# Changes to a nanobody directed at a PqqD family protein

The target is a PqqD family protein from Desulfuromonas.

Target sequence: MKKSQCLEVRFARQPSFVGREVAGEFILVPIIRRSEDVDCIYNLNEVGALIWQLLDGQRTAAEIGEQIVSEFEVDPARAEADLLELLQQLESVGAITPV

Starting nanobody, numbered sequentially along the chain: QVQLVESGGGLVQAGGSLRLSCAASGNIHSINSMGWYRQTPGSQRELVATISARGRNFAGNTNYVDSVKGRFTISGDNAKNTVYLQMSSLKPEDTAVYYCNLVDKLGGLGLTANYWGQGTQVTVSS

Computed backbone of the complex, before any changes:
């Protein structure tokens, strides 16, 4: 139930995370929180990096999924599942928020 | 949050041995690898050793930088999410801050989290 409702949601990147391409890799760096015990940097592959750039608060998850399928030769059902999983994980670490 | 706690550093004479430990705790999803890096002032952090994992099981390949091969051994304890670096035949050149690293695979599309400890000083006197 929540996955089909998630497709209608628009998500926006939180300003507390910065995405950068470094040495051919895409990384997300949290910049507000300081932990005396742990530094944390996140990596994404090419498709994940495209998704990150499209998370601008203007597109639904479904619209992002359609763009992924159109730009890559991937199975639409698999692309949708991977997108929703990524969105869930990005929200859980505080990198995106529904708008 | 994932926390990495290093221990086992200290001062040792050349030719001596130390064993570093790194215990991981917190919301770990699926460990891809753990490892040790080292850094001296004014230099970039250098890979020392890694051990691959699947989930919480350290059963994968090990890799070492050439300068420590035959002297250092990385190993893991699956039950404790802990890795060890056994350092033998230590040289003054091994003097550095040693950092633990954990790569946690969070999901598809290459999403991983890289965690670092605060480091433990190893000083090898001549």
């Amino acid at each position: 139930m929540k996955k089909s409702q998630c497709l209608e949601v628009r998500f926006a990147r939180q300003p507390s995370f910065v995405g950068r391409e470094v040495a051919g890799e895409f990384i997300l760096v949290p910049i507000i929180r300081r932990s005396e015990d742990v530094d944390c940097i996140y990596n994404l592959n090419e498709v994940g990096a495209l998704i990150w750039q499209l998370l601008d608060g203007q597109r639904t998850a479904a619209e992002i999924g359609e763009q992924i399928v159109s730009e890559f030769e991937v199975d639409p059902a698999r692309a949708e599942a991977d997108l929703l999983e990524l969105l869930q994980q990005l929200e859980s670490v505080g990198a995106i928020t529904p708008v | 949050q994932v926390q990495l706690v290093e221990s086992g550093g200290g001062l040792v004479q050349a030719g001596g041995s130390l064993r570093l430990s790194c215990a991981a705790s917190g919301n770990i999803h699926s460990i891809n690898s753990m490892g040790w890096y080292r850094q001296t002032p004014g230099s970039q952090r250098e890979l020392v050793a890694t051990i691959s994992a699947r989930g919480r099981n350290f059963a994968g390949n090990t890799n070492y930088v050439d300068s420590v091969k035959g002297r250092f051994t990385i190993s893991g304890d699956n039950a404790k999410n802990t890795v060890y670096l056994q350092m033998s035949s230590l040289k003054p050149e091994d003097t550095a801050v040693y950092y633990c690293n954990l790569v946690d695979k969070l999901g598809g599309l290459g999403l991983t989290a890289n965690y670092w400890g605060q480091g433990t000083q190893v000083t090898v006197s001549s």

All structures and effects described here are computed predictions, and none has been checked by experiment.

## 1. Gly108Trp

Gly108, in the binder's CDR3 loop, only grazes the target's Glu85. Changing it to tryptophan is predicted to impair binding, and the starting design remains the baseline. The mutant has no reliable pose, so contacts cannot explain the result.

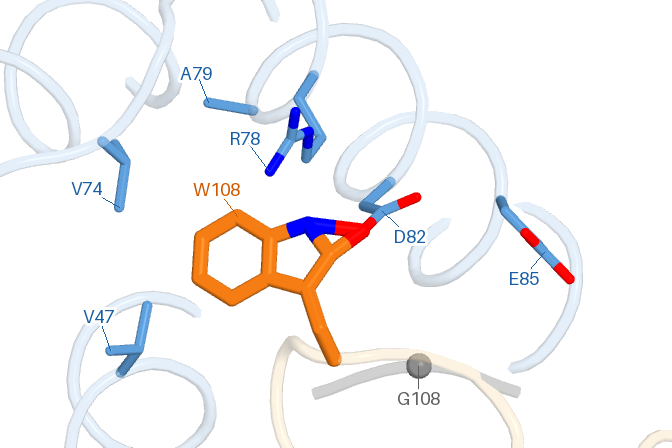
Gly108Trp is shown with the old side chain gray, the new one orange, and target Val47, Val74, Arg78, Ala79, Asp82 and Glu85 blue. Dashes in these pictures mark polar contacts in a single prediction; some don't hold up in repeat predictions, and the text doesn't count them.

## 2. Leu109Tyr and Asn114Ser

Binder Leu109 rests against target Val47, Asp82 and Leu86, its backbone hydrogen-bonded to Asn45. Binder Asn114 hydrogen-bonds to target Asn43 and the Ile41 backbone. Together the changes are predicted to improve binding greatly, and both enter the baseline.

Tyr109 additionally reaches target Gly48, Ile51 and Leu83 and hydrogen-bonds to the Ala79 backbone. Backbone pairing persists at both positions, although the other bond to Asn45 and the bond from position 114 to Asn43 disappear. Fuller packing between the target's helices is a plausible cause, but neither change is tested alone.

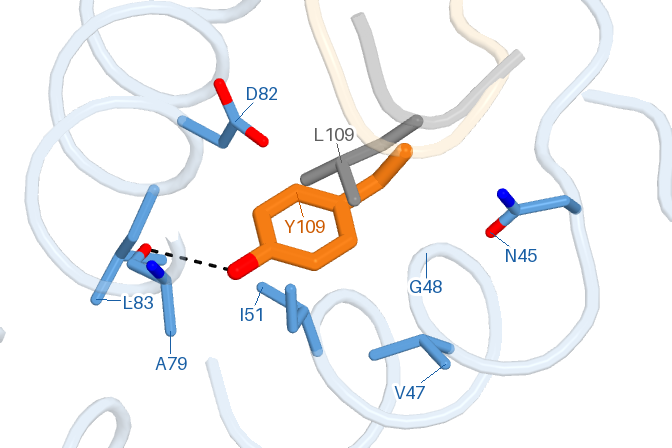
Leu109Tyr is shown with target Val47, Gly48, Ile51, Ala79 and Leu83.

## 3. Gly107Ser

Binder Gly107 lightly brushes target Glu85. With serine here, predicted binding is essentially unchanged, and the baseline keeps glycine. Ser107 settles against Glu85, a contact that apparently adds little.

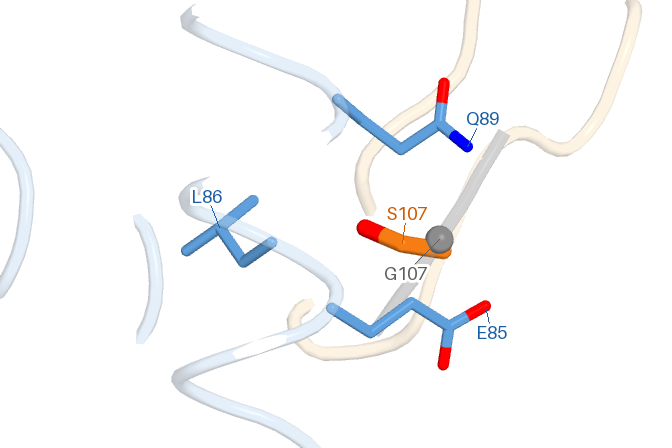
Gly107Ser is shown with target Glu85, Leu86 and Gln89.

## 4. Leu111Ile

Binder Leu111 sits among target Tyr42, Leu44, Leu86 and Gln89. Its isomer isoleucine is predicted to impair binding severely and is not kept. Ile111 retains Leu44 and Leu86 but loses Tyr42 and Gln89. Branching next to the backbone probably gives the wrong shape, despite similar hydrophobicity.

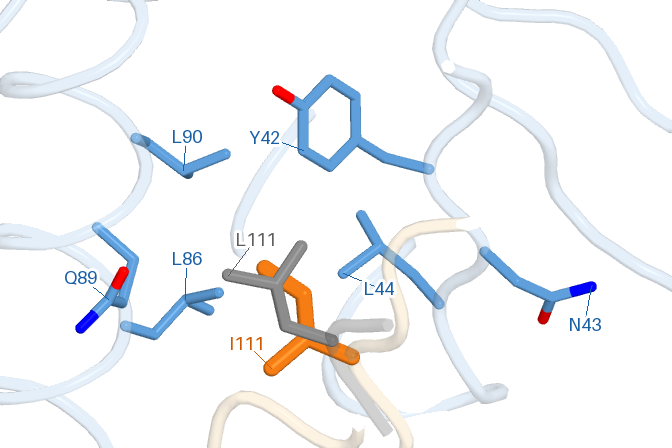
Leu111Ile is shown with target Tyr42, Leu44, Leu86 and Gln89.

## 5. Lys105Tyr and Leu111Phe

In CDR3, Lys105 has no stable target contact, while Leu111 meets target Tyr42, Leu44, Leu86 and Gln89. This mutant is predicted to improve binding and becomes the baseline.

Phe111 keeps those partners and adds target Leu90, while Tyr105 remains unengaged. The ring may fill the hydrophobic site more completely, though a contribution from Tyr105 cannot be excluded.

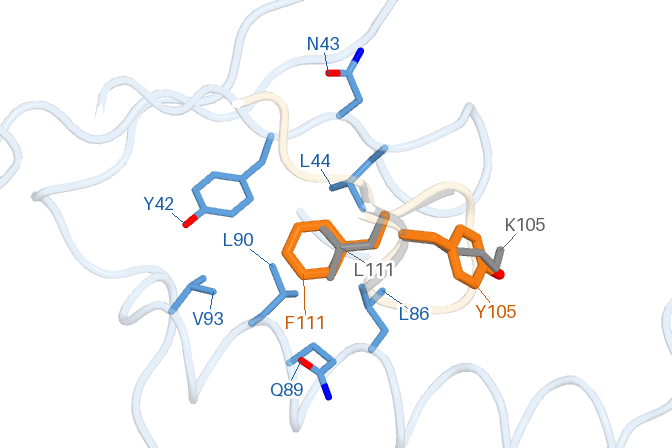
Leu111Phe and Lys105Tyr are shown with target Tyr42, Leu44, Leu86, Gln89 and Leu90.

## 6. Gly107Met

Binder Gly107 makes only glancing contact with target Glu85. Methionine is predicted to impair binding sharply, so glycine stays. Met107 lies against target Glu85 and Gln89, and these added contacts do not explain the loss. Since serine is tolerated, the loop may accommodate only a small residue here.

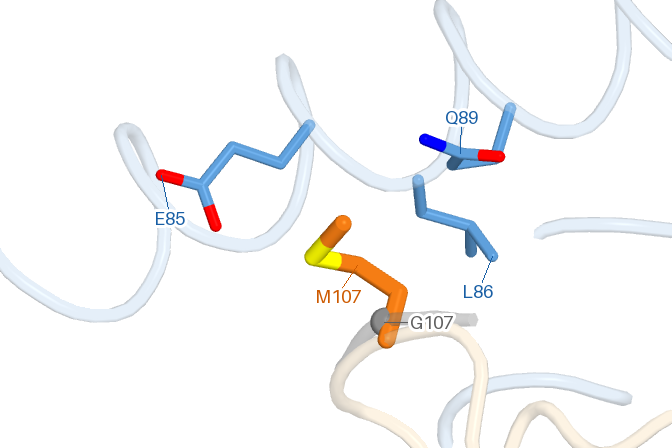
Gly107Met is shown with target Glu85, Leu86 and Gln89.

## 7. His29Leu and Phe111Ser

His29, in the binder's CDR1, skims target Gln89, and binder Phe111 contacts target Tyr42, Leu44, Leu86, Gln89 and Leu90. The pair is predicted to impair binding greatly and is discarded. No dependable pose emerges. A small polar serine would probably leave the hydrophobic site unfilled, although its effect is not isolated.

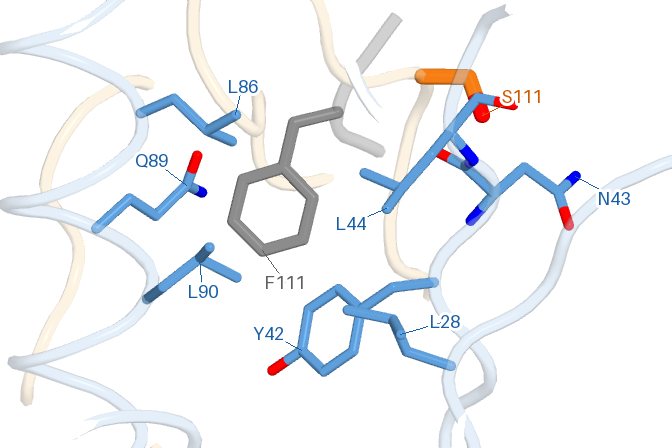
Phe111Ser is shown with target Tyr42, Leu44, Leu86, Gln89 and Leu90.

## 8. His29Leu and Tyr109Met

Binder His29 scarcely reaches target Gln89, whereas binder Tyr109 lies between the target's helices, reaching Ile51, Leu83 and the Ala79 backbone. These changes are predicted to impair binding, and the baseline stands.

Leu29 has no lasting contact. Met109 keeps most of the tyrosine's partners but loses Leu83 and the Ala79 bond, suggesting that a flexible chain fills this site less well than a ring.

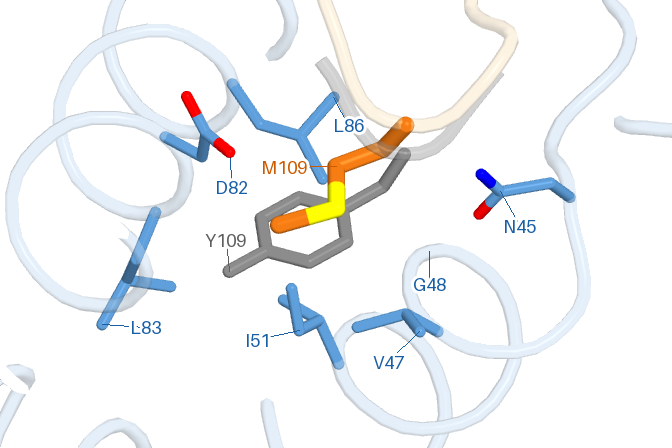
Tyr109Met is shown with target Val47, Ile51, Asp82, Leu83 and Leu86.

## 9. Tyr109Leu and Phe111Ala

Binder Tyr109 and Phe111 both touch target Leu86, extending to Leu83 and Leu90 respectively. Replacing them with leucine and alanine is predicted to impair binding severely, and both rings stay. The mutant cannot be placed with confidence, plausibly because so much hydrophobic surface is removed at once.

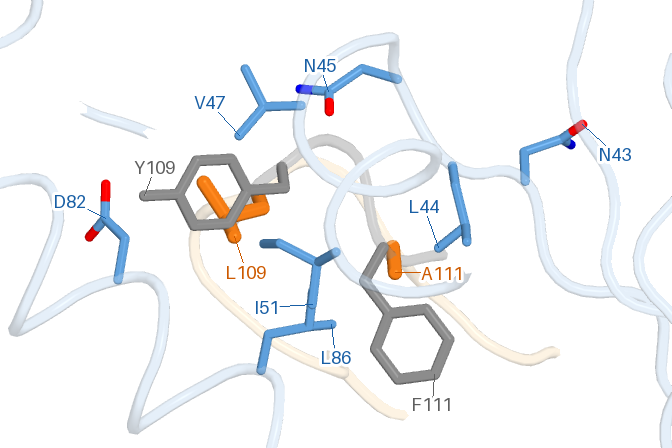
Tyr109Leu and Phe111Ala are shown with target Leu44, Val47, Ile51, Asp82 and Leu86.

## 10. Tyr109Leu and Thr112His

Binder Tyr109 nestles between the target's helices, and binder Thr112 pairs backbone to backbone with target Asn43. The combination is predicted to impair binding and is dropped.

His112 keeps that pairing and adds packing and another hydrogen bond with Asn43. Leu109, however, loses target Ile51, Leu83 and Ala79, which probably outweighs anything the histidine supplies.

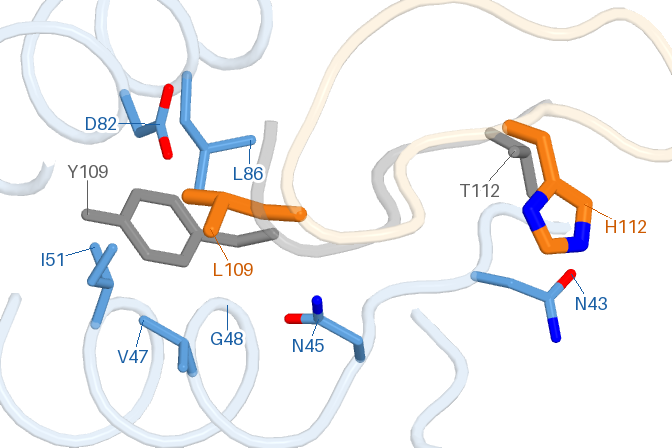
Tyr109Leu and Thr112His are shown with target Asn43, Asn45, Val47, Ile51 and Leu86.

## 11. Gly110Asn and Thr112Pro

Binder Gly110 brushes target Asn43, Leu44 and Asn45, and binder Thr112 bonds to the Asn43 backbone. This mutant is predicted to impair binding greatly, so neither change survives. It yields no trustworthy pose. Proline lacks the amide hydrogen used in backbone pairing, and losing glycine may strain the loop; either could be responsible.

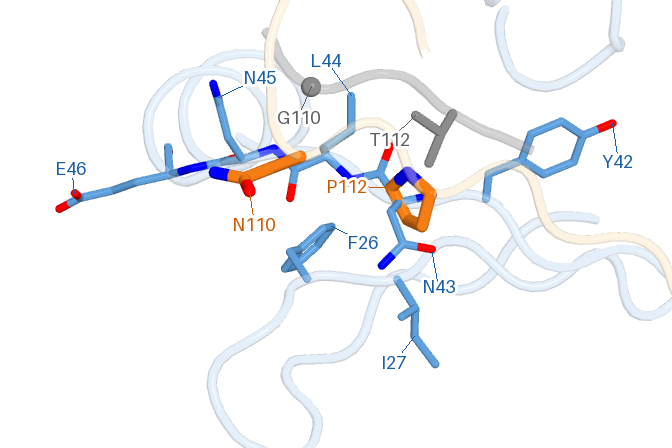
Gly110Asn and Thr112Pro, laid onto the baseline's pose, are shown with target Tyr42, Asn43, Leu44 and Asn45.

## 12. Tyr109Ile and Gly110Ile

Binder Tyr109 packs between the helices and pairs with the target's Asn45 backbone, which binder Gly110 only grazes. Isoleucine at both positions is predicted to impair binding severely, leaving the baseline in place.

Ile109 hardly reaches Asn45. Ile110 takes over the backbone bond and meets target Asn45, Asp82 and Leu86, while binder Leu106 gains target Gln89. The loop appears to slip by a residue, giving up the tyrosine's deeper contacts.

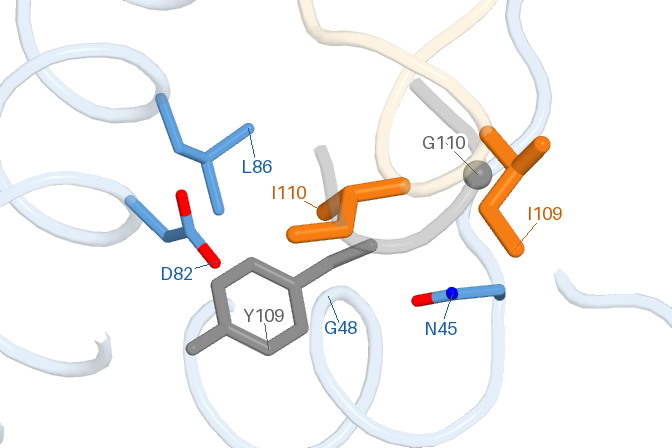
Tyr109Ile and Gly110Ile are shown with target Asn45, Gly48, Asp82 and Leu86, the old binder laid onto the new pose.

## 13. His29Ser and Arg56Gly

Binder His29 has marginal contact with target Gln89, and Arg56 in CDR2 has no steady partner. Predicted binding stays about level, and neither change is adopted. Neither new residue engages the target, consistent with peripheral roles. Binder framework residue Trp116 loses its backbone bond to target Asp39, with no evident net cost.

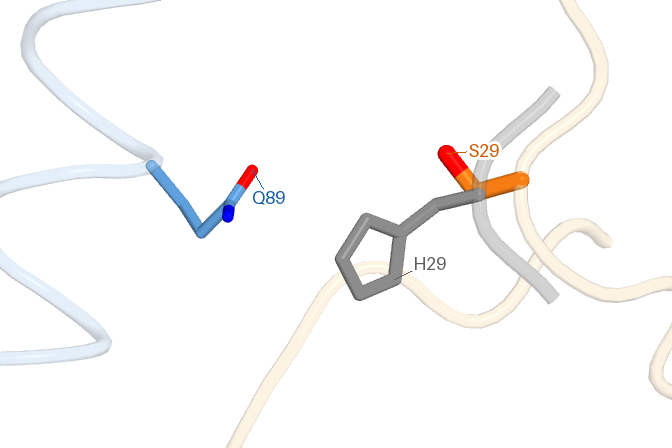
His29Ser is shown with target Gln89.

## 14. Tyr109Phe and Tyr115Val

Binder Tyr109 supplements its packing with a bond to target Ala79, and Tyr115 in CDR3 leans on target Val38 and Cys40. The mutant is predicted to bind about as well as the baseline, which is retained.

Phe109 preserves the packing, including target Leu83, without the Ala79 bond. Val115 touches only Cys40. Unless the changes offset each other, the ring at 109 matters more than its hydroxyl.

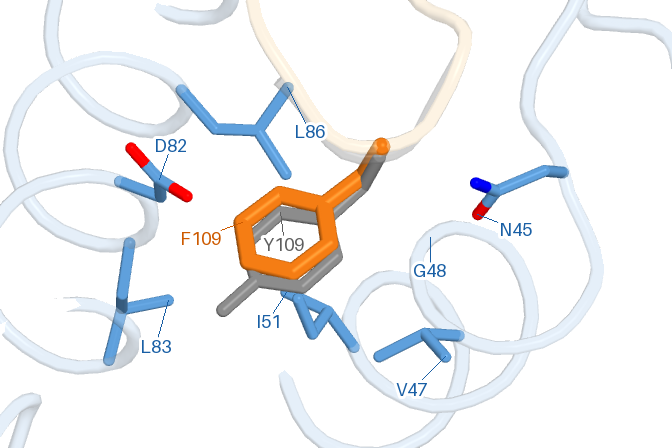
Tyr109Phe is shown with target Val47, Gly48, Ile51, Leu83 and Leu86.

## 15. Tyr109Leu and Phe111Leu

Binder Tyr109 and Phe111 cover a target surface that includes Ile51, Leu83, Leu86 and Leu90. Restoring both original leucines is predicted to impair binding greatly, and the reversal is rejected. No convincing pose results. Because binder Tyr105 and Ser114 remain, the comparison supports the value of the rings as a pair.

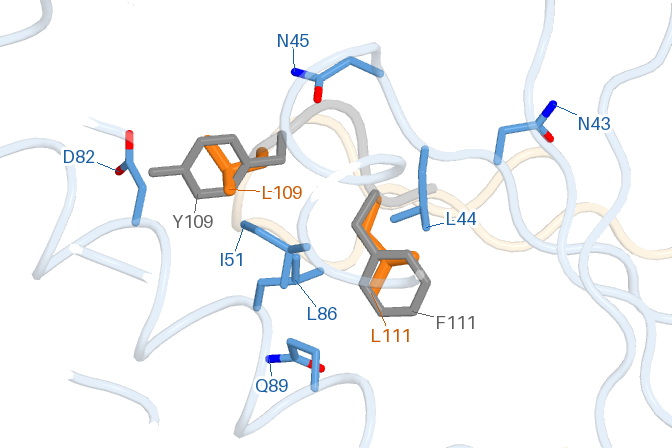
Tyr109Leu and Phe111Leu are shown with target Leu44, Ile51, Asp82, Leu86 and Gln89.

## 16. Leu106Ser

Leu106 in CDR3 lies against target Tyr42. A change to serine is predicted to impair binding sharply, so leucine remains. Ser106 leaves Tyr42 to touch and hydrogen-bond with target Gln89. That polar contact seems a poor exchange for covering an aromatic ring.

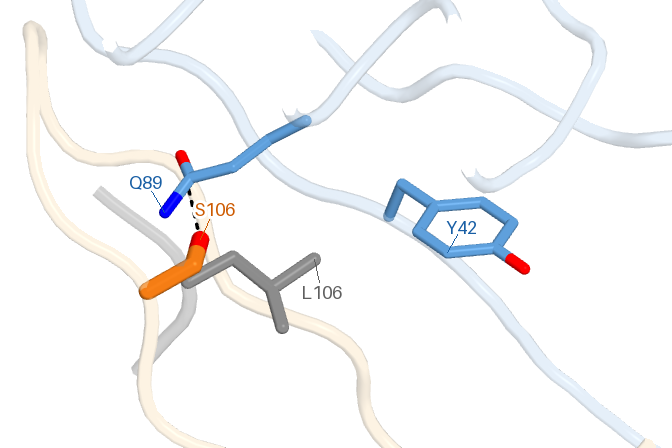
Leu106Ser is shown with target Tyr42 and Gln89.

## 17. Leu106His

Here histidine replaces binder Leu106, the neighbor of target Tyr42. It is predicted to impair binding and is not retained. His106 only skims target Tyr42, Glu85, Gln89 and Val93. As with serine, a more polar residue apparently fails to reproduce leucine's close packing.

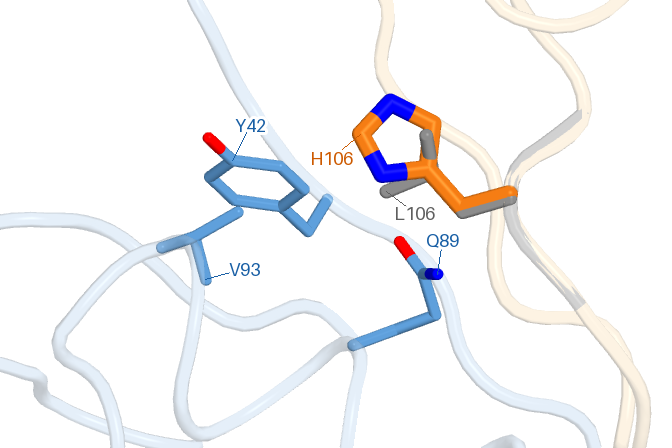
Leu106His is shown with target Tyr42, Gln89 and Val93.

## 18. Ser114Phe

Ser114 in CDR3 meets the target only through backbone pairing with Ile41. Phenylalanine is predicted to improve binding and joins the baseline. The pairing persists, the ring rests on target Asn43, and binder Leu106 gains target Gln89. The benefit may come from covering more surface and from a small settling of the loop.

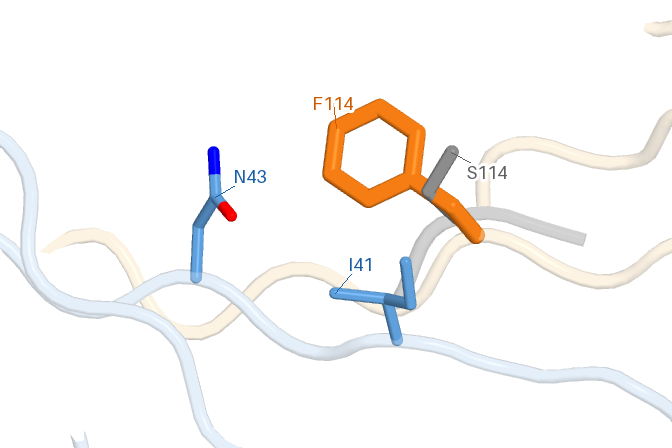
Ser114Phe is shown with target Ile41 and Asn43.

## 19. Gly108Gln and Tyr109Asn

Binder Gly108 grazes target Glu85 and Leu86, while binder Tyr109 fills the space between the helices. Changing both is predicted to impair binding severely, and the baseline holds.

Gln108 contacts target Asp82 and Glu85, but Asn109 loses target Ile51, Ala79, Asp82 and Leu83. Binder Leu106 also parts from target Gln89. A short polar residue probably suits position 109 poorly, though losing the glycine may contribute.

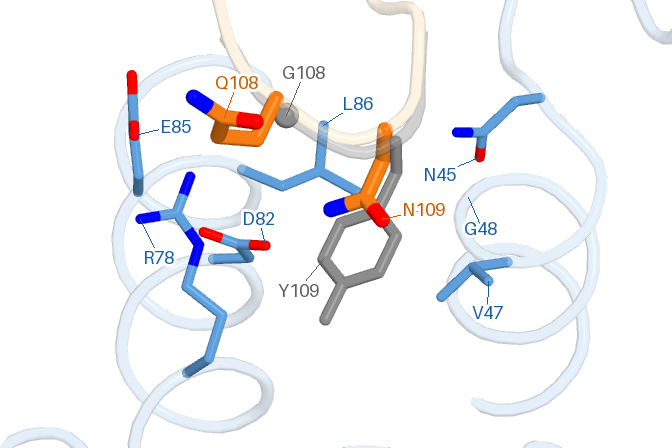
Gly108Gln and Tyr109Asn are shown with target Asn45, Val47, Asp82, Glu85 and Leu86.

## The resulting design and what the target favors

The best design carries Lys105Tyr, Leu109Tyr, Leu111Phe and Asn114Phe, the last by way of serine. It is predicted to bind far better than the starting nanobody, with a confidently modelled interface.

Final sequence: QVQLVESGGGLVQAGGSLRLSCAASGNIHSINSMGWYRQTPGSQRELVATISARGRNFAGNTNYVDSVKGRFTISGDNAKNTVYLQMSSLKPEDTAVYYCNLVDYLGGYGFTAFYWGQGTQVTVSS

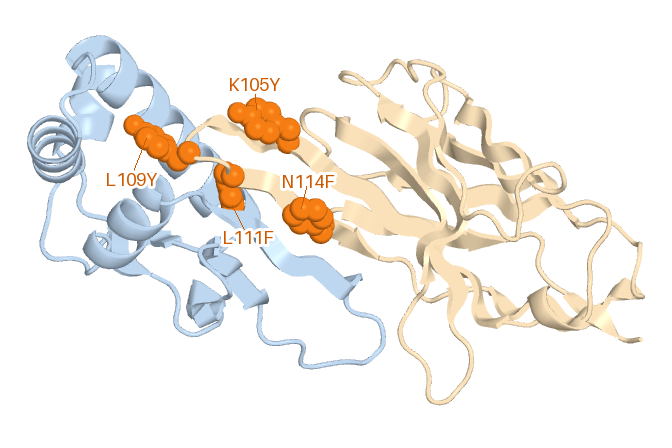
The whole complex is shown with the target pale blue, the binder pale orange, and side chains that differ from the start as orange spheres.

The predictions favor an interface carried by CDR3, with aromatic rings at binder positions 109 and 111. Tyrosine, or apparently phenylalanine, at 109 reaches target Ile51 and Leu83, while phenylalanine at 111 spans target Tyr42 and Leu90. They also favor leucine at 106 against target Tyr42 and phenylalanine at 114 against target Asn43. Backbone hydrogen bonds align binder residues 109, 112, 114 and 116 with target Asn45, Asn43, Ile41 and Asp39, respectively.

In the binder, the predictions disfavor nonaromatic replacements at 109 and 111, polar residues at 106, and bulk at 107 or 108. On the weaker evidence of paired changes, they also favor keeping glycine at 110 and avoiding proline at 112.